Q: The target is an ESAT-6-like protein from Corynebacterium: MEQFATEAEVMRAAADRTDDTNADVNREIDRIQQVAEATRSYWVGNAQRSFDDLMARYDDAQRRLSEALSAIAVNIRDNAKHYETTDATNTDSLRQLAGGLAL

The starting design is a 90-residue minibinder: SEEEKAADKEFKQKIKEILEKEIREQAKEGQLTKEDADVLFKLAQQILEEDDYDKEEKLLIKAFEELLARGRVMKKLRRLLQEDGVIPNN

Modelled complex:
Amino acid sequence: MEQFATEAEVMRAAADRTDDTNADVNREIDRIQQVAEATRSYWVGNAQRSFDDLMARYDDAQRRLSEALSAIAVNIRDNAKHYETTDATNTDSLRQLAGGLAL
Amino acid sequence: SEEEKAADKEFKQKIKEILEKEIREQAKEGQLTKEDADVLFKLAQQILEEDDYDKEEKLLIKAFEELLARGRVMKKLRRLLQEDGVIPNN
Repeated sequence: MEQFATEAEVMRAAADRTDDTNADVNREIDRIQQVAEATRSYWVGNAQRSFDDLMARYDDAQRRLSEALSAIAVNIRDNAKHYETTDATNTDSLRQLAGGLAL
Repeated sequence: SEEEKAADKEFKQKIKEILEKEIREQAKEGQLTKEDADVLFKLAQQILEEDDYDKEEKLLIKAFEELLARGRVMKKLRRLLQEDGVIPNN
């Protein structure tokens, strides 16, 4: 049996999947916002605030998620270089992100 | 008035068309399962049939939330975060 992939190789593959997921998430959020924007004229009176809140929620989620996933991928690659354990600080950041996205 | 009702119905029909076009495109692309697309099609029809403005608004917000959440991309993100222990499994 061939020797297993190195820890560094496994970590780099995980970072690549994180980057791919980040790009896909950003594209999908943009796409849904465009669909919502096409309905803007319906949101009149007090509903205008609800629409703005919805758009702001999408913008905020997109920004926070993109920044967090990028930082995760960078951190994974840095750890792959040193072949050492993941920083506990990054784990706490991931948990805070997931809670904020209601995942 | 009859004029206000006609305008509201025309607007809701436009909203339904916008939502259904996106649902069909995402299903064609494999972003939505057939089952998820059917749920979203029902939401779009409920918006057209709803006469209570507050309920109509909530249905429209729900439709956009569900359209994002049921997509393959957000399911993939959820699985990624669960596998890394960031969020609970289940």

Where do they meet?

A: The complexes are computer models, and each binding outcome is a prediction drawn from them, not a measurement. The site is mostly helical, mixing hydrophobic target residues such as V25, I32, Y42 and Y58 with charged D24, E28 and R31. Binder helix 1 runs along target E28 to Y42, helix 3 covers target I32, Y58 and the loop residue W43, and helix 4 lies against target T21 and V25. Each variant carries substitutions in the binder and is compared with the incumbent, the best design so far.

Q: What does E22→F/L68→Y do?

A: It scores below the start. In helix 1, phenylalanine reaches target I32 but gives up the salt bridge to target R31. In helix 3, tyrosine keeps leucine's hydrophobic partners but loses target E28. The lost charge pair or the bulkier ring could be responsible.

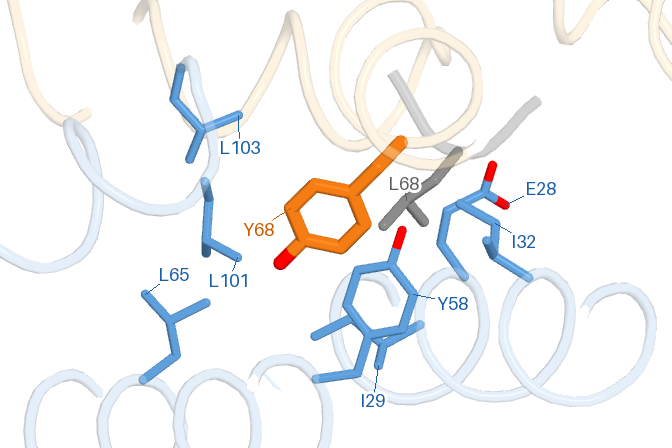
L68→Y beside target E28, I29, I32 and Y58, with the old side chain gray, the new one orange and target residues blue. Each close-up shows one of several predicted models, with close polar atoms joined by dashes; a bond that most other predictions lack is treated as absent in the text.

Q: And F11→T/Q31→Y?

A: This is a poorer predicted binder. Position 11, in helix 1, still touches target Y42, while loop position 31 has no lasting contact before or after. Threonine may cover Y42 less fully, though the substitutions are not separated.

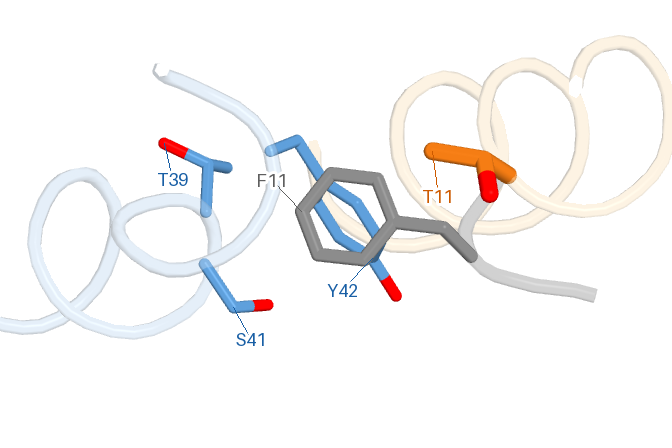
F11→T near target T39, S41 and Y42.

Q: How does E22→Q/V86→F fare?

A: It ranks lower. Phenylalanine in the binder's tail keeps target L94 and adds I72 and A98, but neutral glutamine loses the salt bridge to target R31. Both variants that remove this charge fall behind, suggesting it matters.

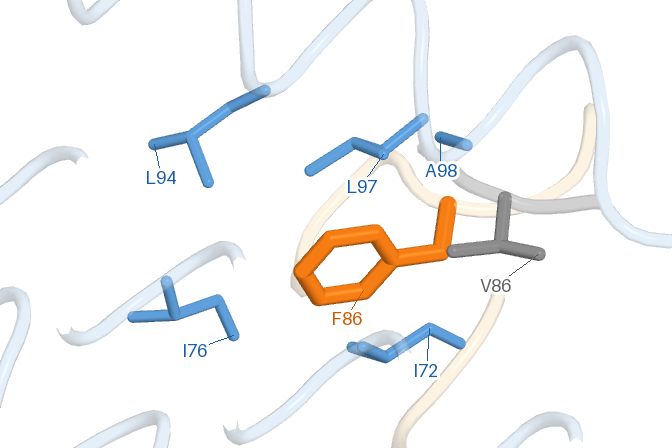
V86→F near target I72, L94 and A98, with the old binder laid onto the new pose.

Q: What about E56→N/V86→M?

A: It scores about level, so the incumbent stays. Asparagine in helix 3 gains a hydrogen bond to target Y42, and methionine exchanges target L94 for I72. These changes may be minor or may cancel.

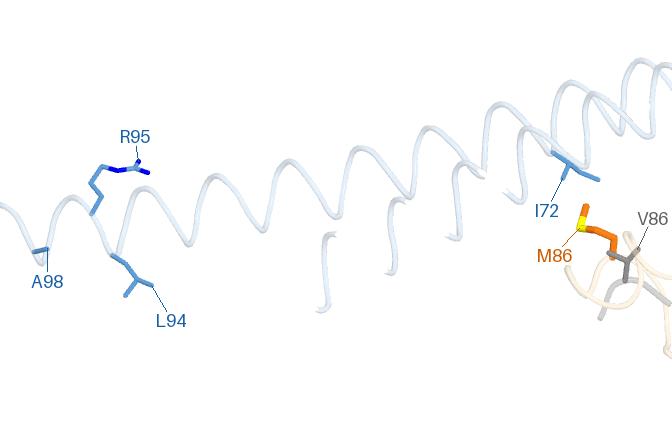
V86→M near target I72 and L94.

Q: What happens with L67→Y, in helix 3?

A: It is predicted to destabilize the complex greatly. Tyrosine stays against target I32 and adds a hydrogen bond to target R31, but binder E29 loses its salt bridge to R31, and binder Q26 its hydrogen bond to target E28. The large ring seems to disturb an existing polar network.

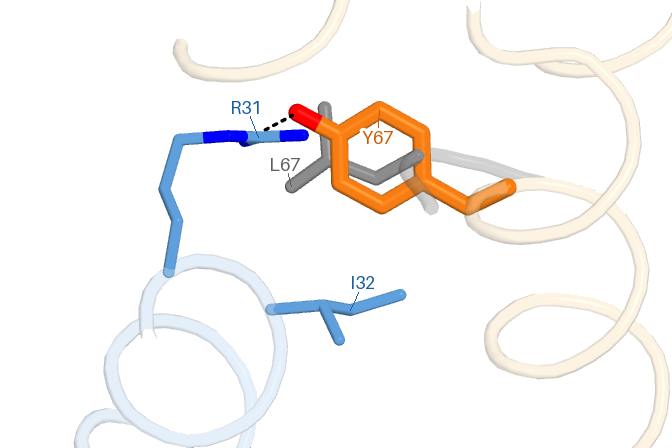
L67→Y beside target R31 and I32.

Q: And R78→I, in helix 4?

A: The variant ranks lower. Arginine only grazes target L103, whereas isoleucine rests against it, so the contacts do not explain the decline.

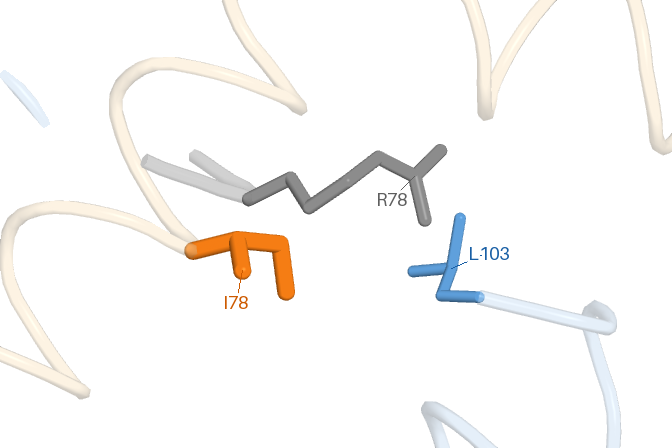
R78→I beside target L103.

Q: How does Q31→N/V73→K compare?

A: It scores far below the incumbent. In helix 4, valine contacts target D24, V25 and E28; lysine keeps the acids but loses V25. Asparagine merely brushes target E28, which loses its hydrogen bond from binder Q26. Putting a charge where two valines met is a plausible cost.

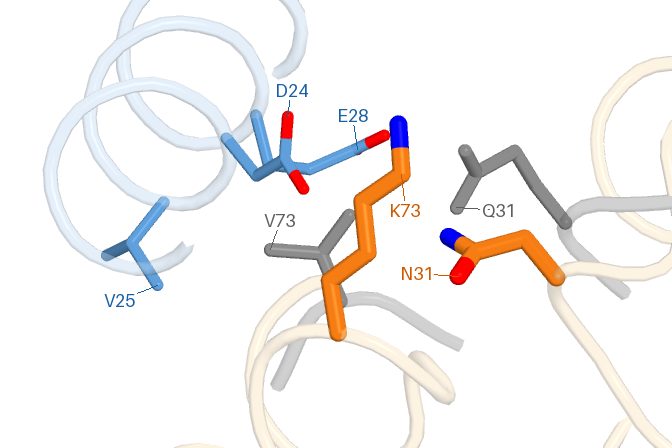
V73→K and Q31→N with target D24, V25 and E28.

Q: What of I18→V/L60→F?

A: The pair makes a poorer predicted binder. The shorter valine in helix 1 trades target A38 for V35. Phenylalanine in helix 3 keeps target W43 and reaches target L54, which binder F64 loses, so one ring may simply displace another.

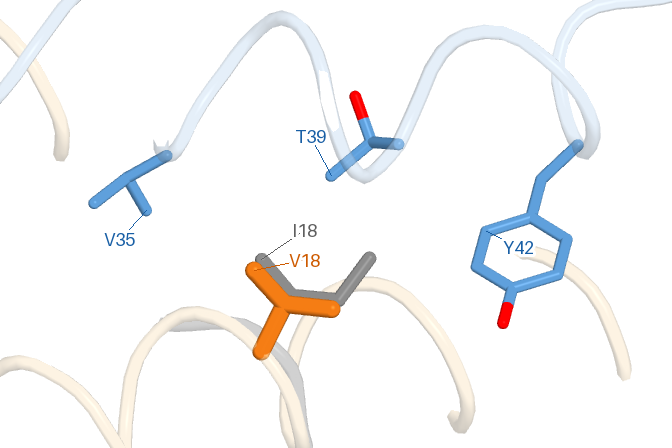
I18→V near target V35, T39 and Y42, with the old binder laid onto the new pose.

Q: What does L68→I do alone?

A: It ranks lower. Isoleucine retains target I32 and Y58 but no longer reaches E28 or I29. It is the same size as leucine and branches nearer the backbone, so shape appears to matter here.

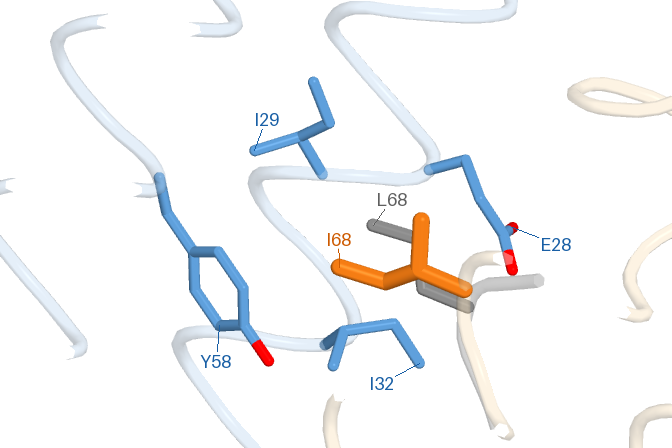
L68→I among target E28, I29, I32 and Y58.

Q: And combined, as L68→I/R78→K?

A: That also scores below the incumbent. Isoleucine loses the same partners, and lysine gives up arginine's faint touch on target L103. Binder K12 gains target Y42, while binder F64 loses target L54.

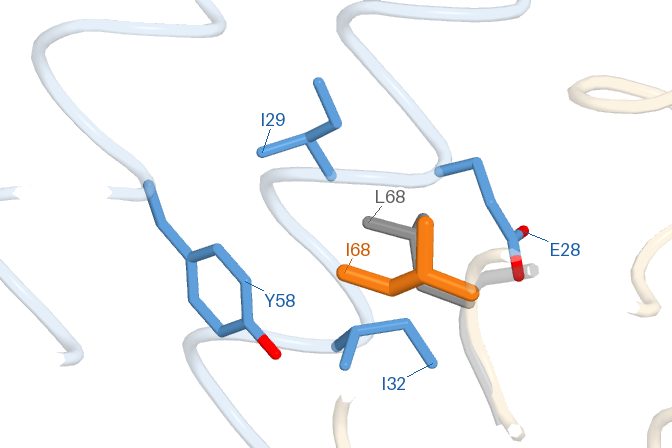
L68→I with target E28, I29, I32 and Y58.

Q: Where does L68→M/M74→A land?

A: It is a far poorer predicted binder. Methionine at 68 loses target E28, and alanine in helix 4 loses target V25. The binder shifts, breaking the salt bridge from its E29 to target R31. Uncovering V25 may remove an anchor, although either substitution could contribute.

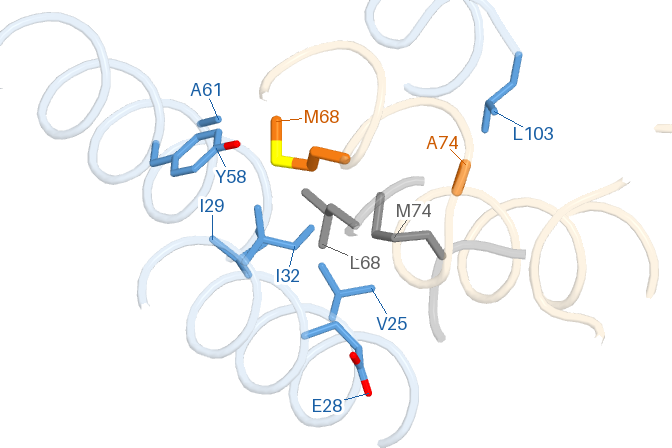
L68→M and M74→A near target V25, I29, I32 and Y58.

Q: How about E29→Q/V73→K?

A: It ranks far lower. Glutamine in helix 1 drops the salt bridge to target R31. The new lysine pairs with target D24, but binder K76 loses that same pairing, and position 73 again leaves target V25. Both V73→K variants fall steeply, which points toward lysine without isolating it.

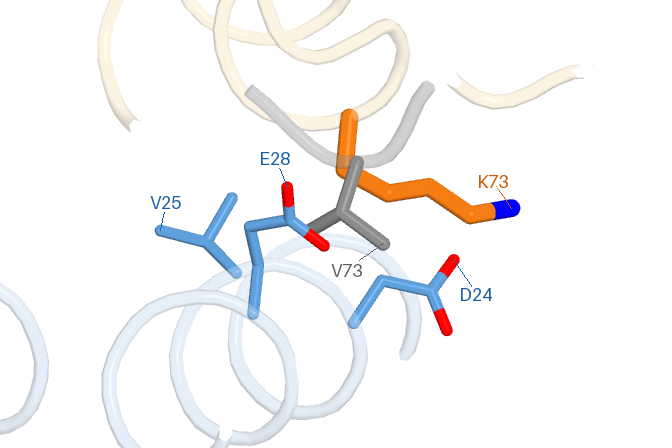
V73→K beside target D24, V25 and E28.

Q: What comes of D84→N, in helix 4?

A: It is a better predicted binder and becomes the incumbent. Aspartate has no persistent contact, while asparagine lightly touches target I72. Elsewhere, binder Q31 gains a hydrogen bond to target E28, and binder I18 loses target A38. A neutral amide is probably easier than a charge to place beside a hydrophobic surface.

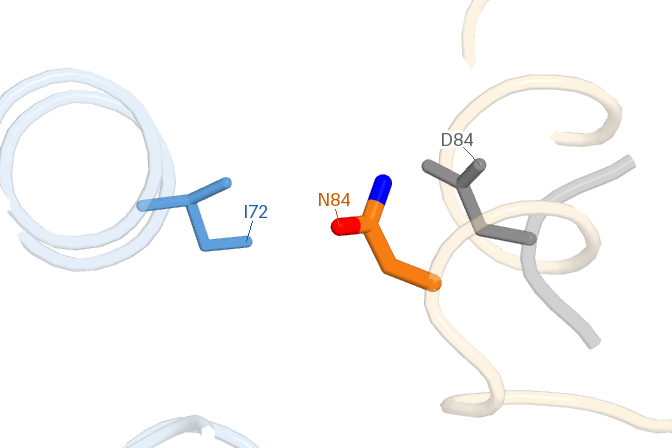
D84→N beside target I72.

Q: On that background, what does K76→R/V86→I do?

A: It ranks about the same and is not kept. Arginine in helix 4 preserves the salt bridge to target D24 but leaves T21. Isoleucine loses valine's contact with target L94 and the backbone hydrogen bond to target R95, only skimming I72. Those tail contacts seem dispensable.

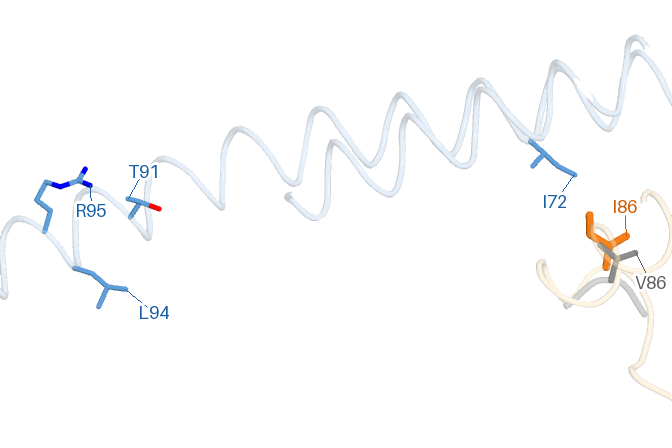
V86→I near target I72, L94 and R95.

Q: And A69→E, in helix 3?

A: It scores roughly even, leaving the incumbent in place. Alanine grazes target L101 and A102, and glutamate grazes L103, consistent with a peripheral position.

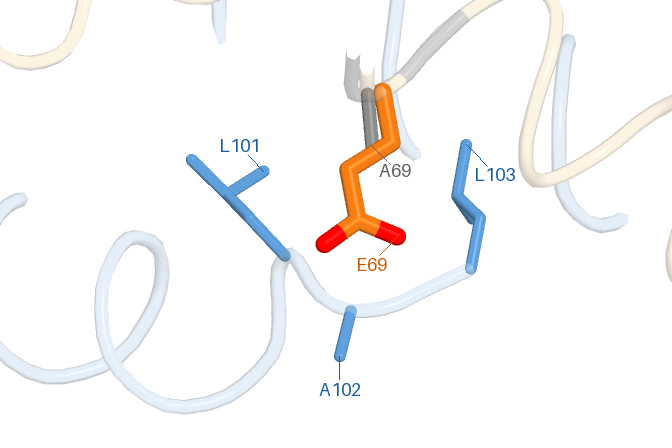
A69→E near target L101, A102 and L103.

Q: How does F11→R/K76→R fare?

A: It is predicted to stabilize the complex, and both substitutions carry forward. Binder R11 still lies against target Y42, while also hydrogen bonding to its backbone and reaching target V44. Binder R76 keeps the salt bridge to target D24 and hydrogen bonds to target T21. Binder I18 and Y53 gain contacts with target Y42 and V44, respectively. Arginine's long stem and polar tip could help at either position.

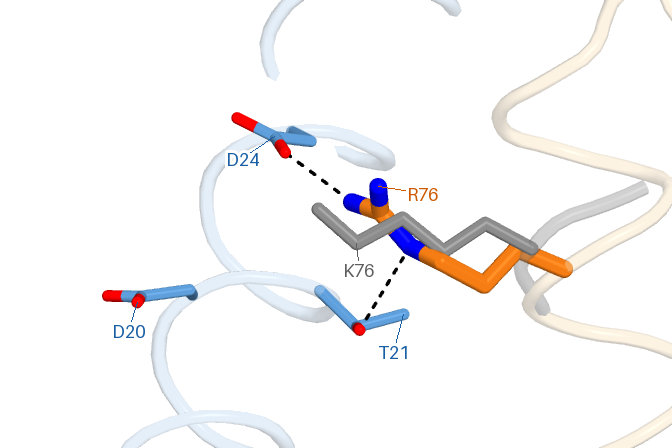
K76→R beside target D20, T21 and D24.

Q: What about R76→K/N84→T?

A: The ranking is essentially unchanged, and the incumbent stays. Lysine holds target D24 without the hydrogen bond to T21. Threonine loses asparagine's contacts, by now target I72 and L101, while binder E83 gains a salt bridge to target R17. This hints that R11 matters more than R76 in the previous gain.

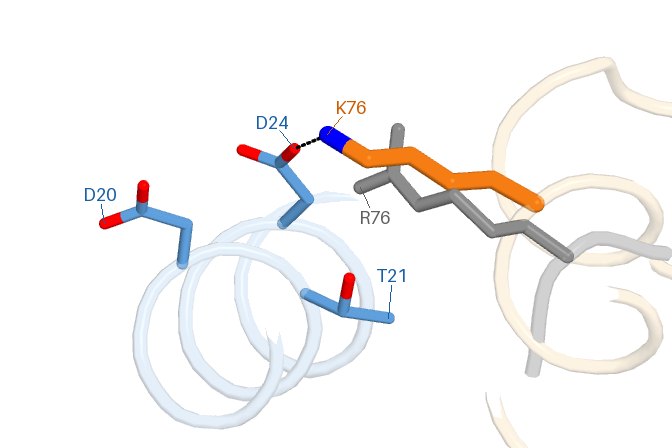
R76→K beside target D20, T21 and D24.

Q: And R11→F/L81→S?

A: It scores far below the incumbent. Phenylalanine loses target V44 and the hydrogen bond to Y42, serine in helix 4 loses leucine's light contacts with target L65, L69 and I72, and the pose moves. Besides the loss of arginine, a small polar residue at 81 may unsettle the binder's own packing.

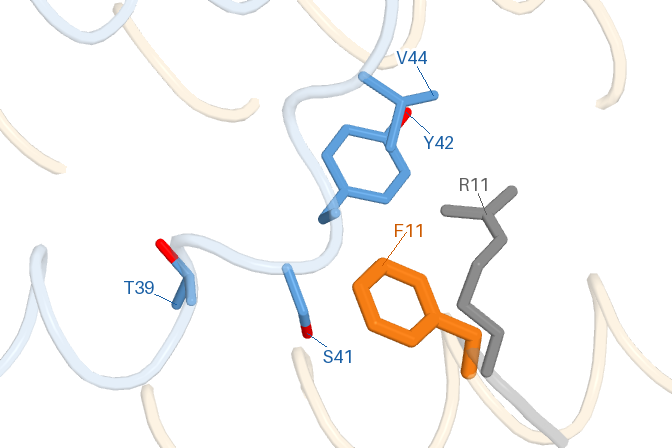
R11→F near target Y42 and V44.

Q: What does E65→D/L77→A do?

A: It ranks higher and becomes the incumbent. Aspartate in helix 3 keeps the salt bridge to target R57 and the backbone hydrogen bond to target Y58, adding another hydrogen bond to that tyrosine. Alanine gives up most of leucine's contact with target T21, V25, L65 and L69, yet binder L80 now reaches L69 and binder F64 reaches Y58. Shorter side chains may let the helices settle closer, but neither substitution can be credited alone.

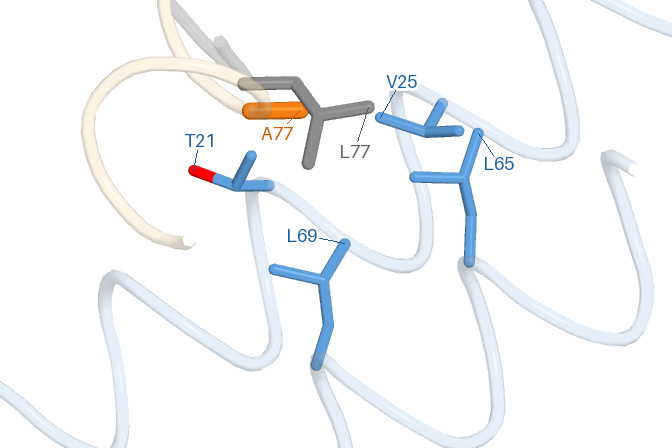
L77→A among target T21, V25, L65 and L69.

Q: Which design ranks highest overall?

A: The one carrying F11→R/E65→D/K76→R/L77→A/D84→N. It is a far better predicted binder than the start, and its interface is modelled with confidence.

Its sequence is: SEEEKAADKERKQKIKEILEKEIREQAKEGQLTKEDADVLFKLAQQILEEDDYDKEEKLLIKAFDELLARGRVMKRARRLLQENGVIPNN

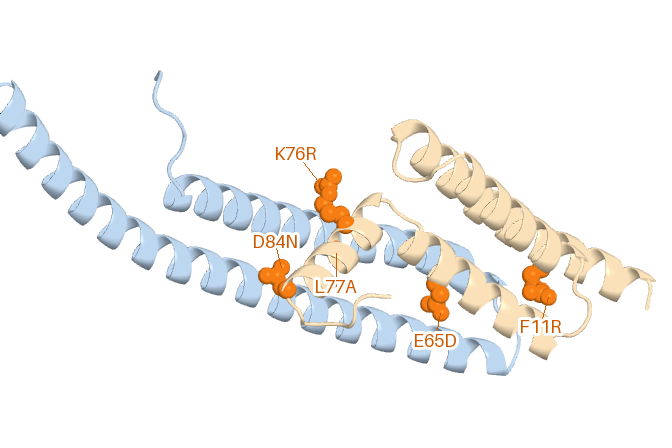
The whole final complex, with the target pale blue, the binder pale orange and side chains that differ from the start as orange spheres.

Q: What does this target want from a binder?

A: The predictions favor a closely fitted hydrophobic center: binder L67 and L68 against target I32, binder V73 and M74 over target V25, and binder L60, I61 and F64 around target W43. Beside it, they favor acids at binder 22 and 29 to pair with target R31.

Toward the edges, they favor arginine at binder 11 for target Y42 and V44, either lysine or arginine at binder 76, and a neutral residue at binder 84. Aspartate at binder 65 and alanine at 77 are supported as a pair, while positions 69 and 86 appear more tolerant.

The predictions argue against tyrosine at binder 67 and isoleucine at 68 or 78. From paired substitutions, they also discourage lysine at 73, trimming M74 or L81, and neutralizing the acids facing target R31. A new contact seems to be worth little here when it costs a neighbor an existing one.